# Reading an antibody interface with a phage XkdN-like protein

The target is the phage XkdN-like protein from Exiguobacterium: MANQSLIEKLLKRQEEEVKVEVELKGLADTPFYVKLDKALYKELEKEASQTQGEKELPHSVYVERLDALVVVRSLHDHNENPVFTGELYEALGTWDATEIVKKVVTLAEELVIHQAAKECLGFIRLDKVKKENDALKN

The starting antibody Fv, numbered sequentially along each chain: VH: QVQLVQSGAEVKKPGASVKVSCKAFGYNFTSGTMHWVRQAPGQGLEWVGWIHLVLGQTRYAQKFQGRVTMTRDTSISTAYMELSRLRSDDTAVYYCARSLWINDELTVSWGQGTMVTVSS VL: DIQMTQSPSSVSASVGDRVTIACQASQTIYKQLNWYQQRPGKAPQLLIYKASTLQSGVPSRFSGSGSGTDFTLTINSLQPEDFATYYCQQRYSLPSTFGGGTKLEIK

Predicted complex (target, then binder):
Amino acid sequence: MANQSLIEKLLKRQEEEVKVEVELKGLADTPFYVKLDKALYKELEKEASQTQGEKELPHSVYVERLDALVVVRSLHDHNENPVFTGELYEALGTWDATEIVKKVVTLAEELVIHQAAKECLGFIRLDKVKKENDALKN
Amino acid sequence: QVQLVQSGAEVKKPGASVKVSCKAFGYNFTSGTMHWVRQAPGQGLEWVGWIHLVLGQTRYAQKFQGRVTMTRDTSISTAYMELSRLRSDDTAVYYCARSLWINDELTVSWGQGTMVTVSS
Amino acid sequence: DIQMTQSPSSVSASVGDRVTIACQASQTIYKQLNWYQQRPGKAPQLLIYKASTLQSGVPSRFSGSGSGTDFTLTINSLQPEDFATYYCQQRYSLPSTFGGGTKLEIK
Repeated sequence: MANQSLIEKLLKRQEEEVKVEVELKGLADTPFYVKLDKALYKELEKEASQTQGEKELPHSVYVERLDALVVVRSLHDHNENPVFTGELYEALGTWDATEIVKKVVTLAEELVIHQAAKECLGFIRLDKVKKENDALKN
Repeated sequence: QVQLVQSGAEVKKPGASVKVSCKAFGYNFTSGTMHWVRQAPGQGLEWVGWIHLVLGQTRYAQKFQGRVTMTRDTSISTAYMELSRLRSDDTAVYYCARSLWINDELTVSWGQGTMVTVSS
Repeated sequence: DIQMTQSPSSVSASVGDRVTIACQASQTIYKQLNWYQQRPGKAPQLLIYKASTLQSGVPSRFSGSGSGTDFTLTINSLQPEDFATYYCQQRYSLPSTFGGGTKLEIK
């Protein structure tokens, strides 16, 4: 027999927007948001796996594409508008996420965004756990 | 409504240069890009290059690299394409086409075309 | 460079027919494909962008589909004013490239 509280928690998850606030001081002093849910992530996996008429895509190319797609498709500004838009793509002359990230995103910014993306997908941040443990030792 | 008006037809000898202008009405160069596309008589469309109307950044198709220069003057909302060392196979209609994204919507506006004829 | 292959090169059809034009990219361009109509003696005009989104003011009898490398423009219930040449263009990367064109002739 399912617990009514568990049912309520599962139904509430259906309503929640999955986003994580981040700071990208090299871009602006305002907050940014990383938005990545399971549906979007599965879309990005499908996009990253596309080939150019070849039977197999090298795993390293797949990973590079997926990592870049996560950055480009998940990052939002303080008004929660996408940071990477058609206007930016036109100005750069490319819609290729790997080229975009190479041109305009620092490695430090990539790491911040990817950590937030993992949190969106439900992974636990180890640095948060360590901070809590250190506070308890006092 | 944006209108793009191009300069008039040109007849040139091989080895000469041509500079085509494209003046925008109802649009300031505060965003968007200008593409240049040519069409030889009876043939398909060929991309020549592109200029960012605000930043002035350019990209050219490789076959035109070194022979084409694209510029713009934001004060008069005019873009230019100059093609040098003309050959007979450069005979074509040259179009400017402004590409603008607002939110998730694209608009593309075309000039009327400029016929450039290269003959001995 | 990304090559765009368009087929057929020409097609004859009657008013009211359904016409399908194909465009194939040499590598994935995802959905970054535009369709243009060019009437004789005129500049091209945008019909469809992002493979399937109609430009404002384009009749609903035009539709586009596809992603990756294979794309289709469909004209339902062909009208006399649809006599023109149609071009696809990839907008995924520079240099931006066009298909060879499809001339639509009305029987």

All structures and binding outcomes here are computed predictions, not measurements.

## Around target Glu87 to Trp95

Problem: Is heavy-chain Gln57→Ile predicted to improve on the starting design?

Solution: No, the two are roughly equal, so the start remains the working design. In CDR-H2, glutamine only grazes target Ala91, and isoleucine finds no lasting contact.

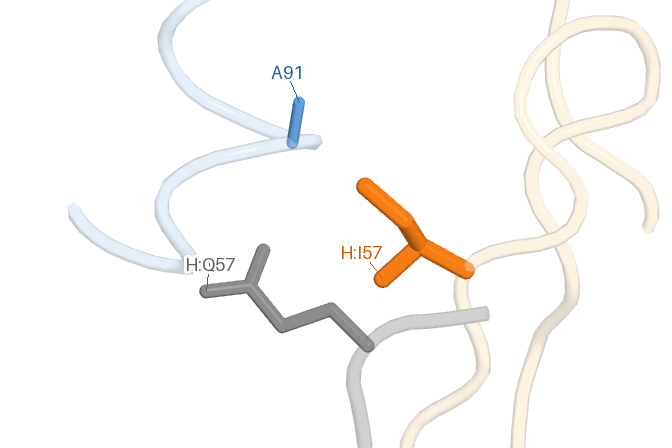
Heavy-chain Gln57→Ile beside target Ala91, with the old side chain gray, the new one orange and the target blue. Here and below, any dashes link polar atoms that lie close in one sampled model; the discussion ignores those that don't recur across predictions.

Problem: How does heavy-chain Trp101→Asn affect affinity?

Solution: Predicted affinity decreases. This CDR-H3 tryptophan lies against target Gly86, Glu87, Glu90 and Trp95 and hydrogen-bonds to Glu90. The variant cannot be placed reliably, but asparagine is probably too small to cover that surface.

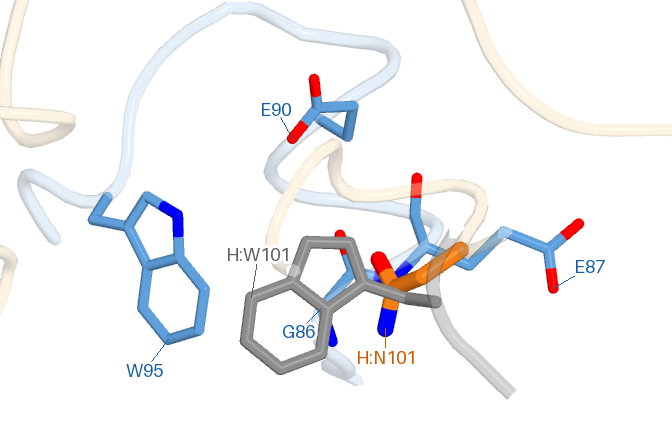
Heavy-chain Trp101→Asn, laid onto the earlier design's pose, with target Gly86, Glu87, Glu90 and Trp95.

Problem: Does light-chain Leu94→Tyr compromise recognition of the target?

Solution: Yes, predicted recognition suffers badly. In CDR-L3, leucine rests on target Gly93, and their backbones hydrogen-bond. The variant's binding geometry is uncertain, though a bulky ring may not fit so close to the target.

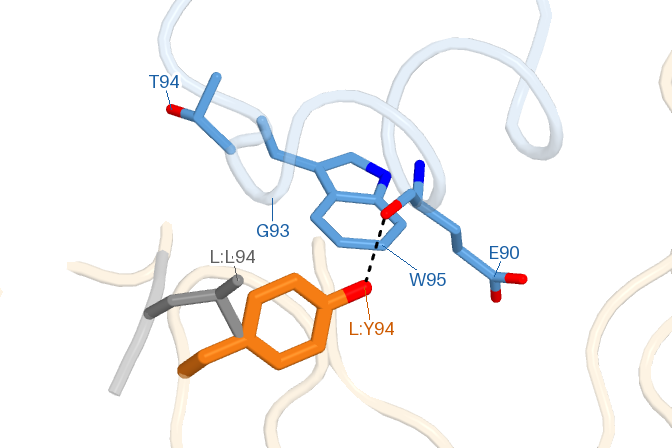
Light-chain Leu94→Tyr with target Glu90, Gly93, Thr94 and Trp95.

Problem: Is heavy-chain Ser31→Arg expected to beat the working design?

Solution: Yes, and the swap is carried forward. Serine in CDR-H1 hardly reaches target Glu87, whereas the long, positive arginine forms a salt bridge with it. That apparently outweighs a lost hydrogen bond between heavy-chain Arg59 and the backbone of target Leu92.

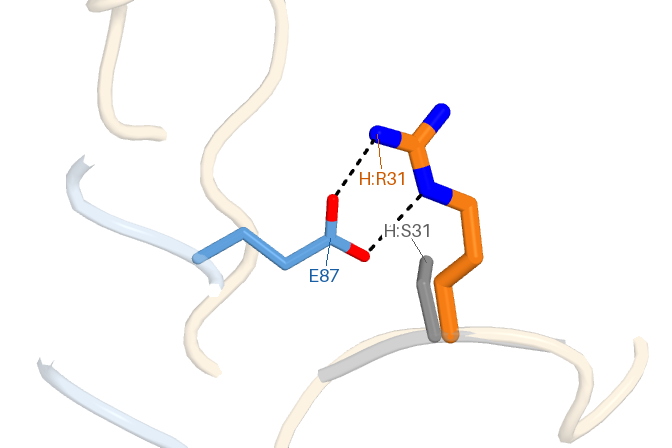
Heavy-chain Ser31→Arg with target Glu87.

Problem: What does light-chain Ser93→Asn do to affinity?

Solution: Predicted affinity increases, and the swap is kept. Serine in CDR-L3 only brushes target Gly93 and Thr94. Asparagine hydrogen-bonds to Thr94, probably because its amide reaches farther.

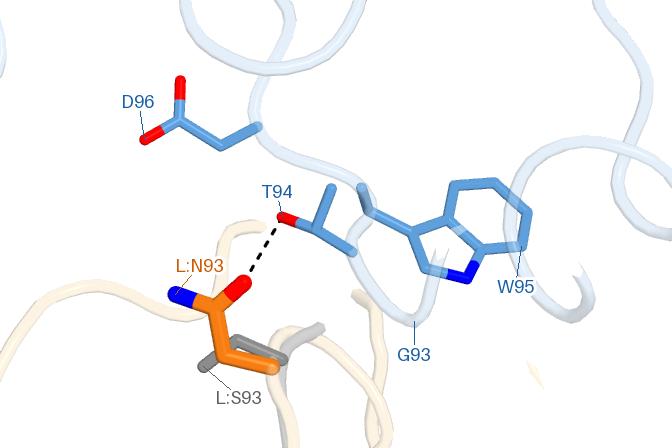
Light-chain Ser93→Asn with target Gly93 through Asp96.

Problem: Does heavy-chain Leu106→Thr impair recognition?

Solution: Yes, modelled recognition is far worse. This CDR-H3 leucine scarcely meets target Glu90, and threonine makes no stable contact. Yet heavy-chain Thr33, His35 and Ser99 all lose their hydrogen bonds to Glu90, despite new contacts elsewhere with target Tyr89 and Glu90. Leucine may shape the pocket that holds the glutamate.

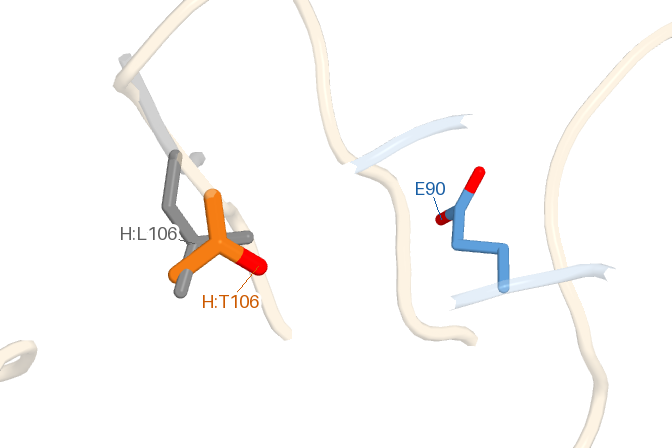
Heavy-chain Leu106→Thr with target Glu90.

## The light-chain side of the interface

Problem: Is light-chain Tyr30→Ser a predicted improvement?

Solution: Yes, and it joins the working design. In CDR-L1, tyrosine leans on target Glu47 and Gln50 and hydrogen-bonds to the Glu47 backbone. Serine still touches Glu47 but bonds to its side chain. Light-chain framework Ser67 gains a hydrogen bond to target Gln50, while heavy-chain Ser99 loses its bond to target Glu90. The smaller residue may allow a closer approach.

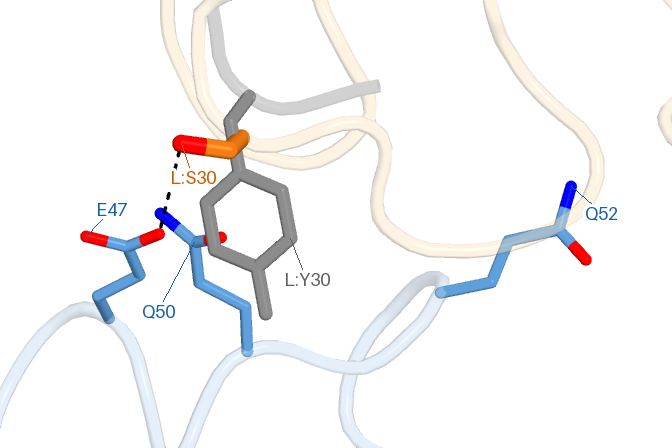
Light-chain Tyr30→Ser with target Glu47, Gln50 and Gln52.

Problem: How does affinity respond to light-chain Tyr92→Ile?

Solution: Computed affinity falls sharply. Both CDR-L3 residues sit against target Trp95 and Asp96 and pair with the Trp95 backbone, and isoleucine even adds a backbone hydrogen bond to target Thr94. The contacts do not explain the drop.

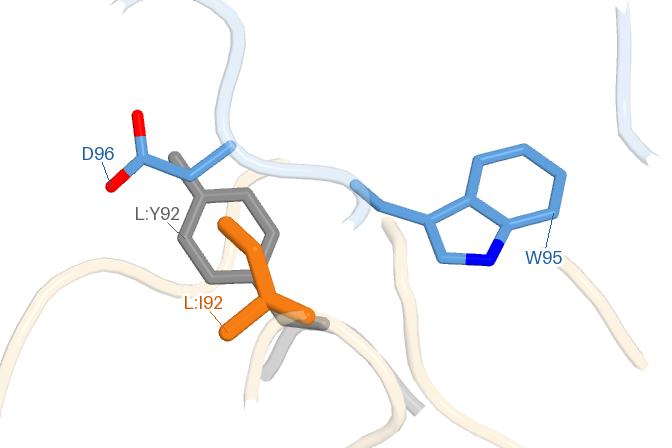
Light-chain Tyr92→Ile with target Trp95 and Asp96.

Problem: Does light-chain Thr28→His compromise recognition?

Solution: Yes, predicted recognition weakens. Either CDR-L1 residue touches and hydrogen-bonds to target Gln50, but with histidine, light-chain Ser67 loses its bond to that glutamine. The larger ring may disturb their arrangement.

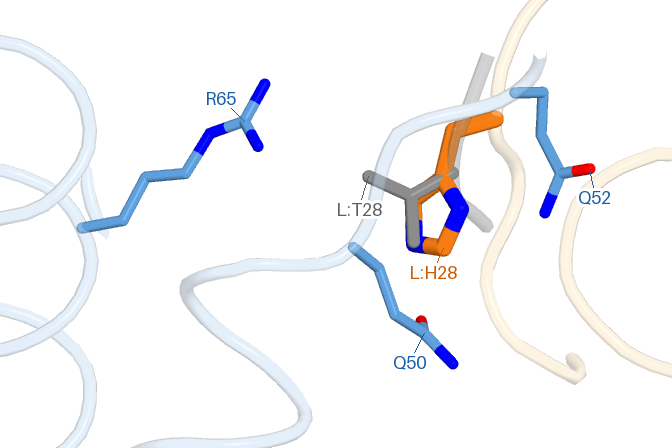
Light-chain Thr28→His with target Gln50, Gln52 and Arg65.

Problem: Is light-chain Asn93→Ile predicted to improve the working design?

Solution: No, it is a step backward. Isoleucine gives up the hydrogen bond to target Thr94 and only skims Gly93 and Thr94, as serine does. This position seems to need both reach and polarity.

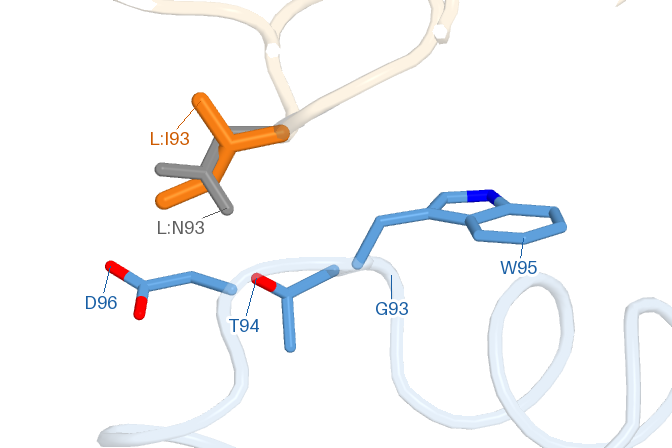
Light-chain Asn93→Ile with target Gly93 through Asp96.

Problem: What effect does light-chain Tyr92→Trp have on affinity?

Solution: No discernible effect is predicted, so tyrosine stays. Tryptophan preserves the backbone bond to target Trp95 and the packing against Trp95 and Asp96. Given isoleucine's result, a flat aromatic ring is probably what matters.

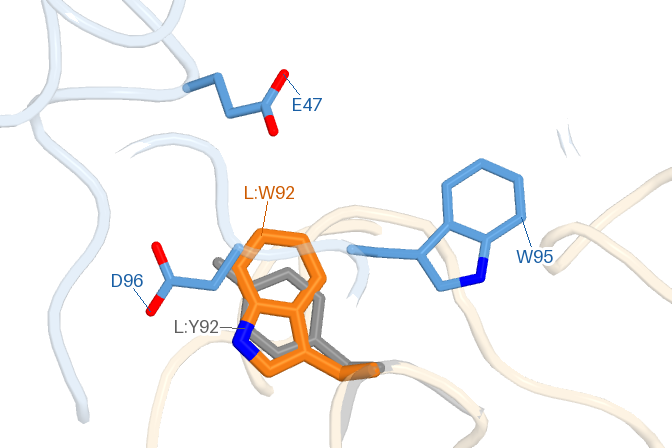
Light-chain Tyr92→Trp with target Glu47, Trp95 and Asp96.

## The target's Glu90 helix and adjoining loop

Problem: Does heavy-chain Trp50→Tyr impair recognition?

Solution: Yes, modelled recognition declines. The CDR-H2 tryptophan covers target Ala91, while tyrosine instead hydrogen-bonds to the backbone of target Glu90. Burying alanine's methyl group appears to be worth more than that bond.

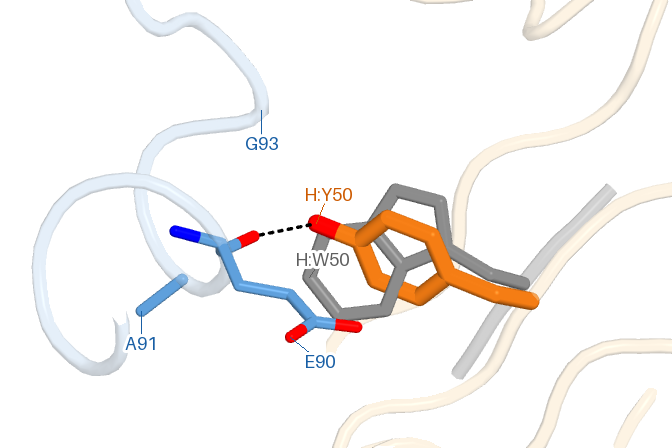
Heavy-chain Trp50→Tyr with target Glu90, Ala91 and Gly93.

Problem: Is heavy-chain Arg31→Tyr expected to be an improvement?

Solution: No, it is a setback. Tyrosine loses the salt bridge and only grazes target Glu87, and heavy-chain Trp101 no longer rests on that glutamate. With serine and tyrosine both trailing arginine, charge seems more useful than bulk.

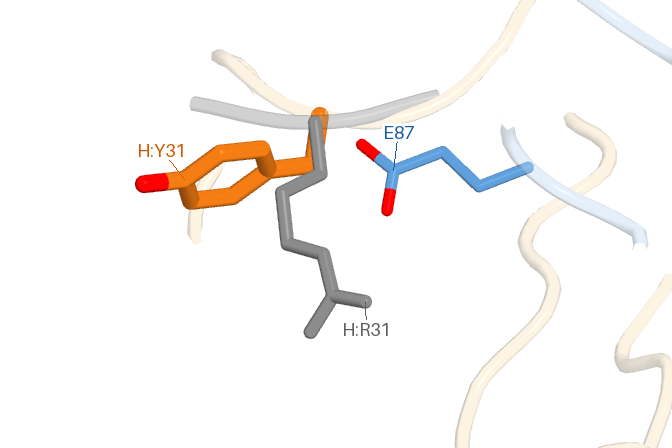
Heavy-chain Arg31→Tyr with target Glu87.

Problem: How does heavy-chain Thr33→Ile affect affinity?

Solution: Predicted affinity is about the same, so threonine stays. In CDR-H1, isoleucine still presses against target Glu90 but cannot hydrogen-bond to it, and heavy-chain His52 loses contact with target Ala91. Heavy-chain Ser99 regains its bond to Glu90, which may compensate.

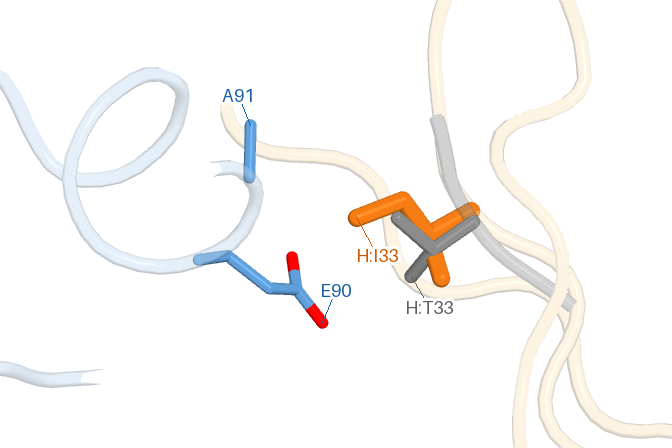
Heavy-chain Thr33→Ile with target Glu90 and Ala91.

Problem: Does light-chain Leu94→Thr compromise recognition?

Solution: No, predicted recognition is essentially unaffected, and leucine stays. Threonine keeps the packing and backbone pairing with target Gly93, and its hydroxyl adds a bond to that backbone. Compared with tyrosine, this suggests that modest size matters more than polarity.

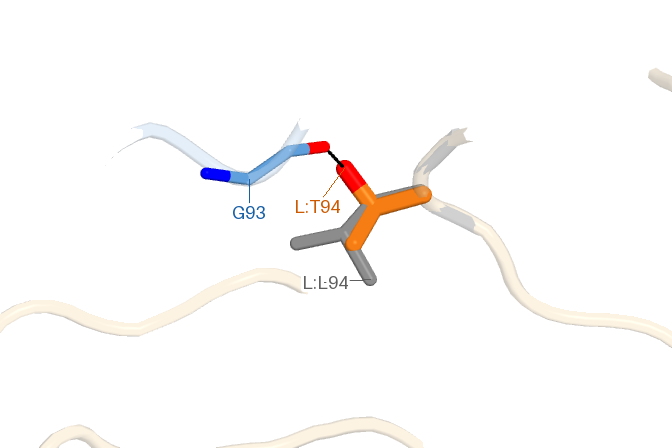
Light-chain Leu94→Thr with target Gly93.

Problem: Is heavy-chain Trp50→Lys predicted to beat the working design?

Solution: No, it is a large step backward. Like tyrosine, lysine trades contact with target Ala91 for a bond to the Glu90 backbone. The binder also shifts: target Glu90 loses heavy-chain Thr33's packing and His35's hydrogen bond, and heavy-chain Trp101 leaves target Glu87. Tryptophan's broad, rigid ring probably steadies this region.

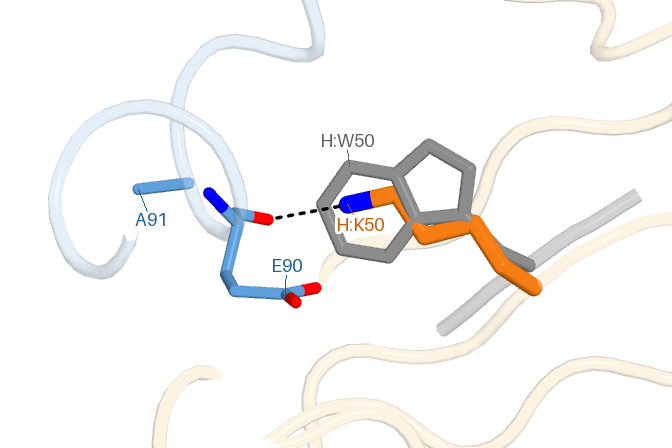
Heavy-chain Trp50→Lys with target Glu90 and Ala91.

Problem: What does heavy-chain His35→Tyr do to affinity?

Solution: Computed affinity shows no clear change, so histidine stays. Either CDR-H1 residue hydrogen-bonds to target Glu90. Heavy-chain Ser99 gains a bond to that glutamate as heavy-chain Trp101 loses its own, plausibly an even exchange.

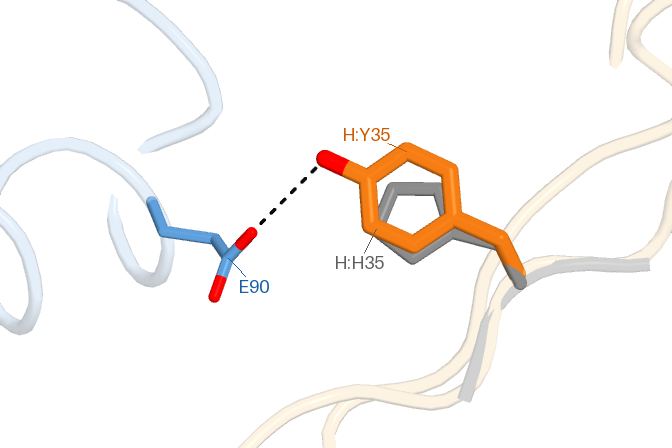
Heavy-chain His35→Tyr with target Glu90.

## What this target wants from a binder

The best design in the series carries heavy-chain Ser31→Arg + light-chain Ser93→Asn + light-chain Tyr30→Ser. It is predicted to bind far better than the start, with a confidently modelled interface.

Its sequence: VH: QVQLVQSGAEVKKPGASVKVSCKAFGYNFTRGTMHWVRQAPGQGLEWVGWIHLVLGQTRYAQKFQGRVTMTRDTSISTAYMELSRLRSDDTAVYYCARSLWINDELTVSWGQGTMVTVSS VL: DIQMTQSPSSVSASVGDRVTIACQASQTISKQLNWYQQRPGKAPQLLIYKASTLQSGVPSRFSGSGSGTDFTLTINSLQPEDFATYYCQQRYNLPSTFGGGTKLEIK

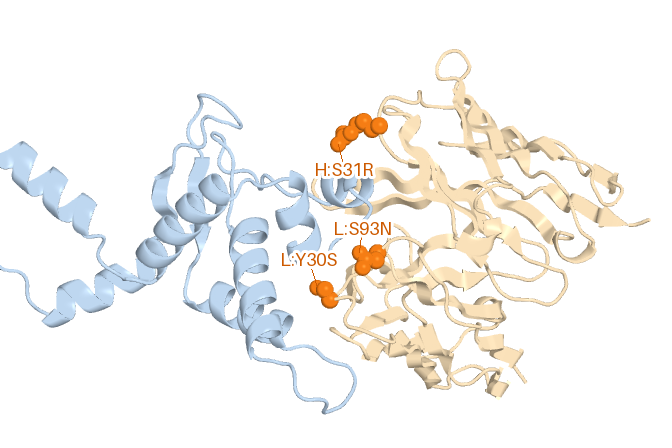
The whole final complex, with the target pale blue, the binder pale orange and side chains that differ from the start as orange spheres.

Along the target helix, the predictions favor surrounding Glu90 with hydrogen-bond donors, here heavy-chain Thr33, His35 and Trp101, alongside a salt bridge from light-chain Arg91. Some donors can be exchanged, but heavy-chain Leu106 seems to support the group. They also favor positive arginine at heavy-chain 31 facing target Glu87, and broad tryptophans at heavy-chain 50 and 101.

On the light chain, they favor an aromatic ring at 92 against target Trp95 and Asp96, an amide at 93 reaching target Thr94, and a modest side chain at 94 beside target Gly93. Small hydroxyl residues at light-chain 28 and 30 suit target Gln50 and Glu47.

The predictions argue against replacing those heavy-chain tryptophans with smaller polar or charged residues, putting rings at light-chain 28, 30 or 94, or putting isoleucine at light-chain 92 or 93. They also warn against assuming that a residue with little direct contact, such as heavy-chain Leu106, is free to change.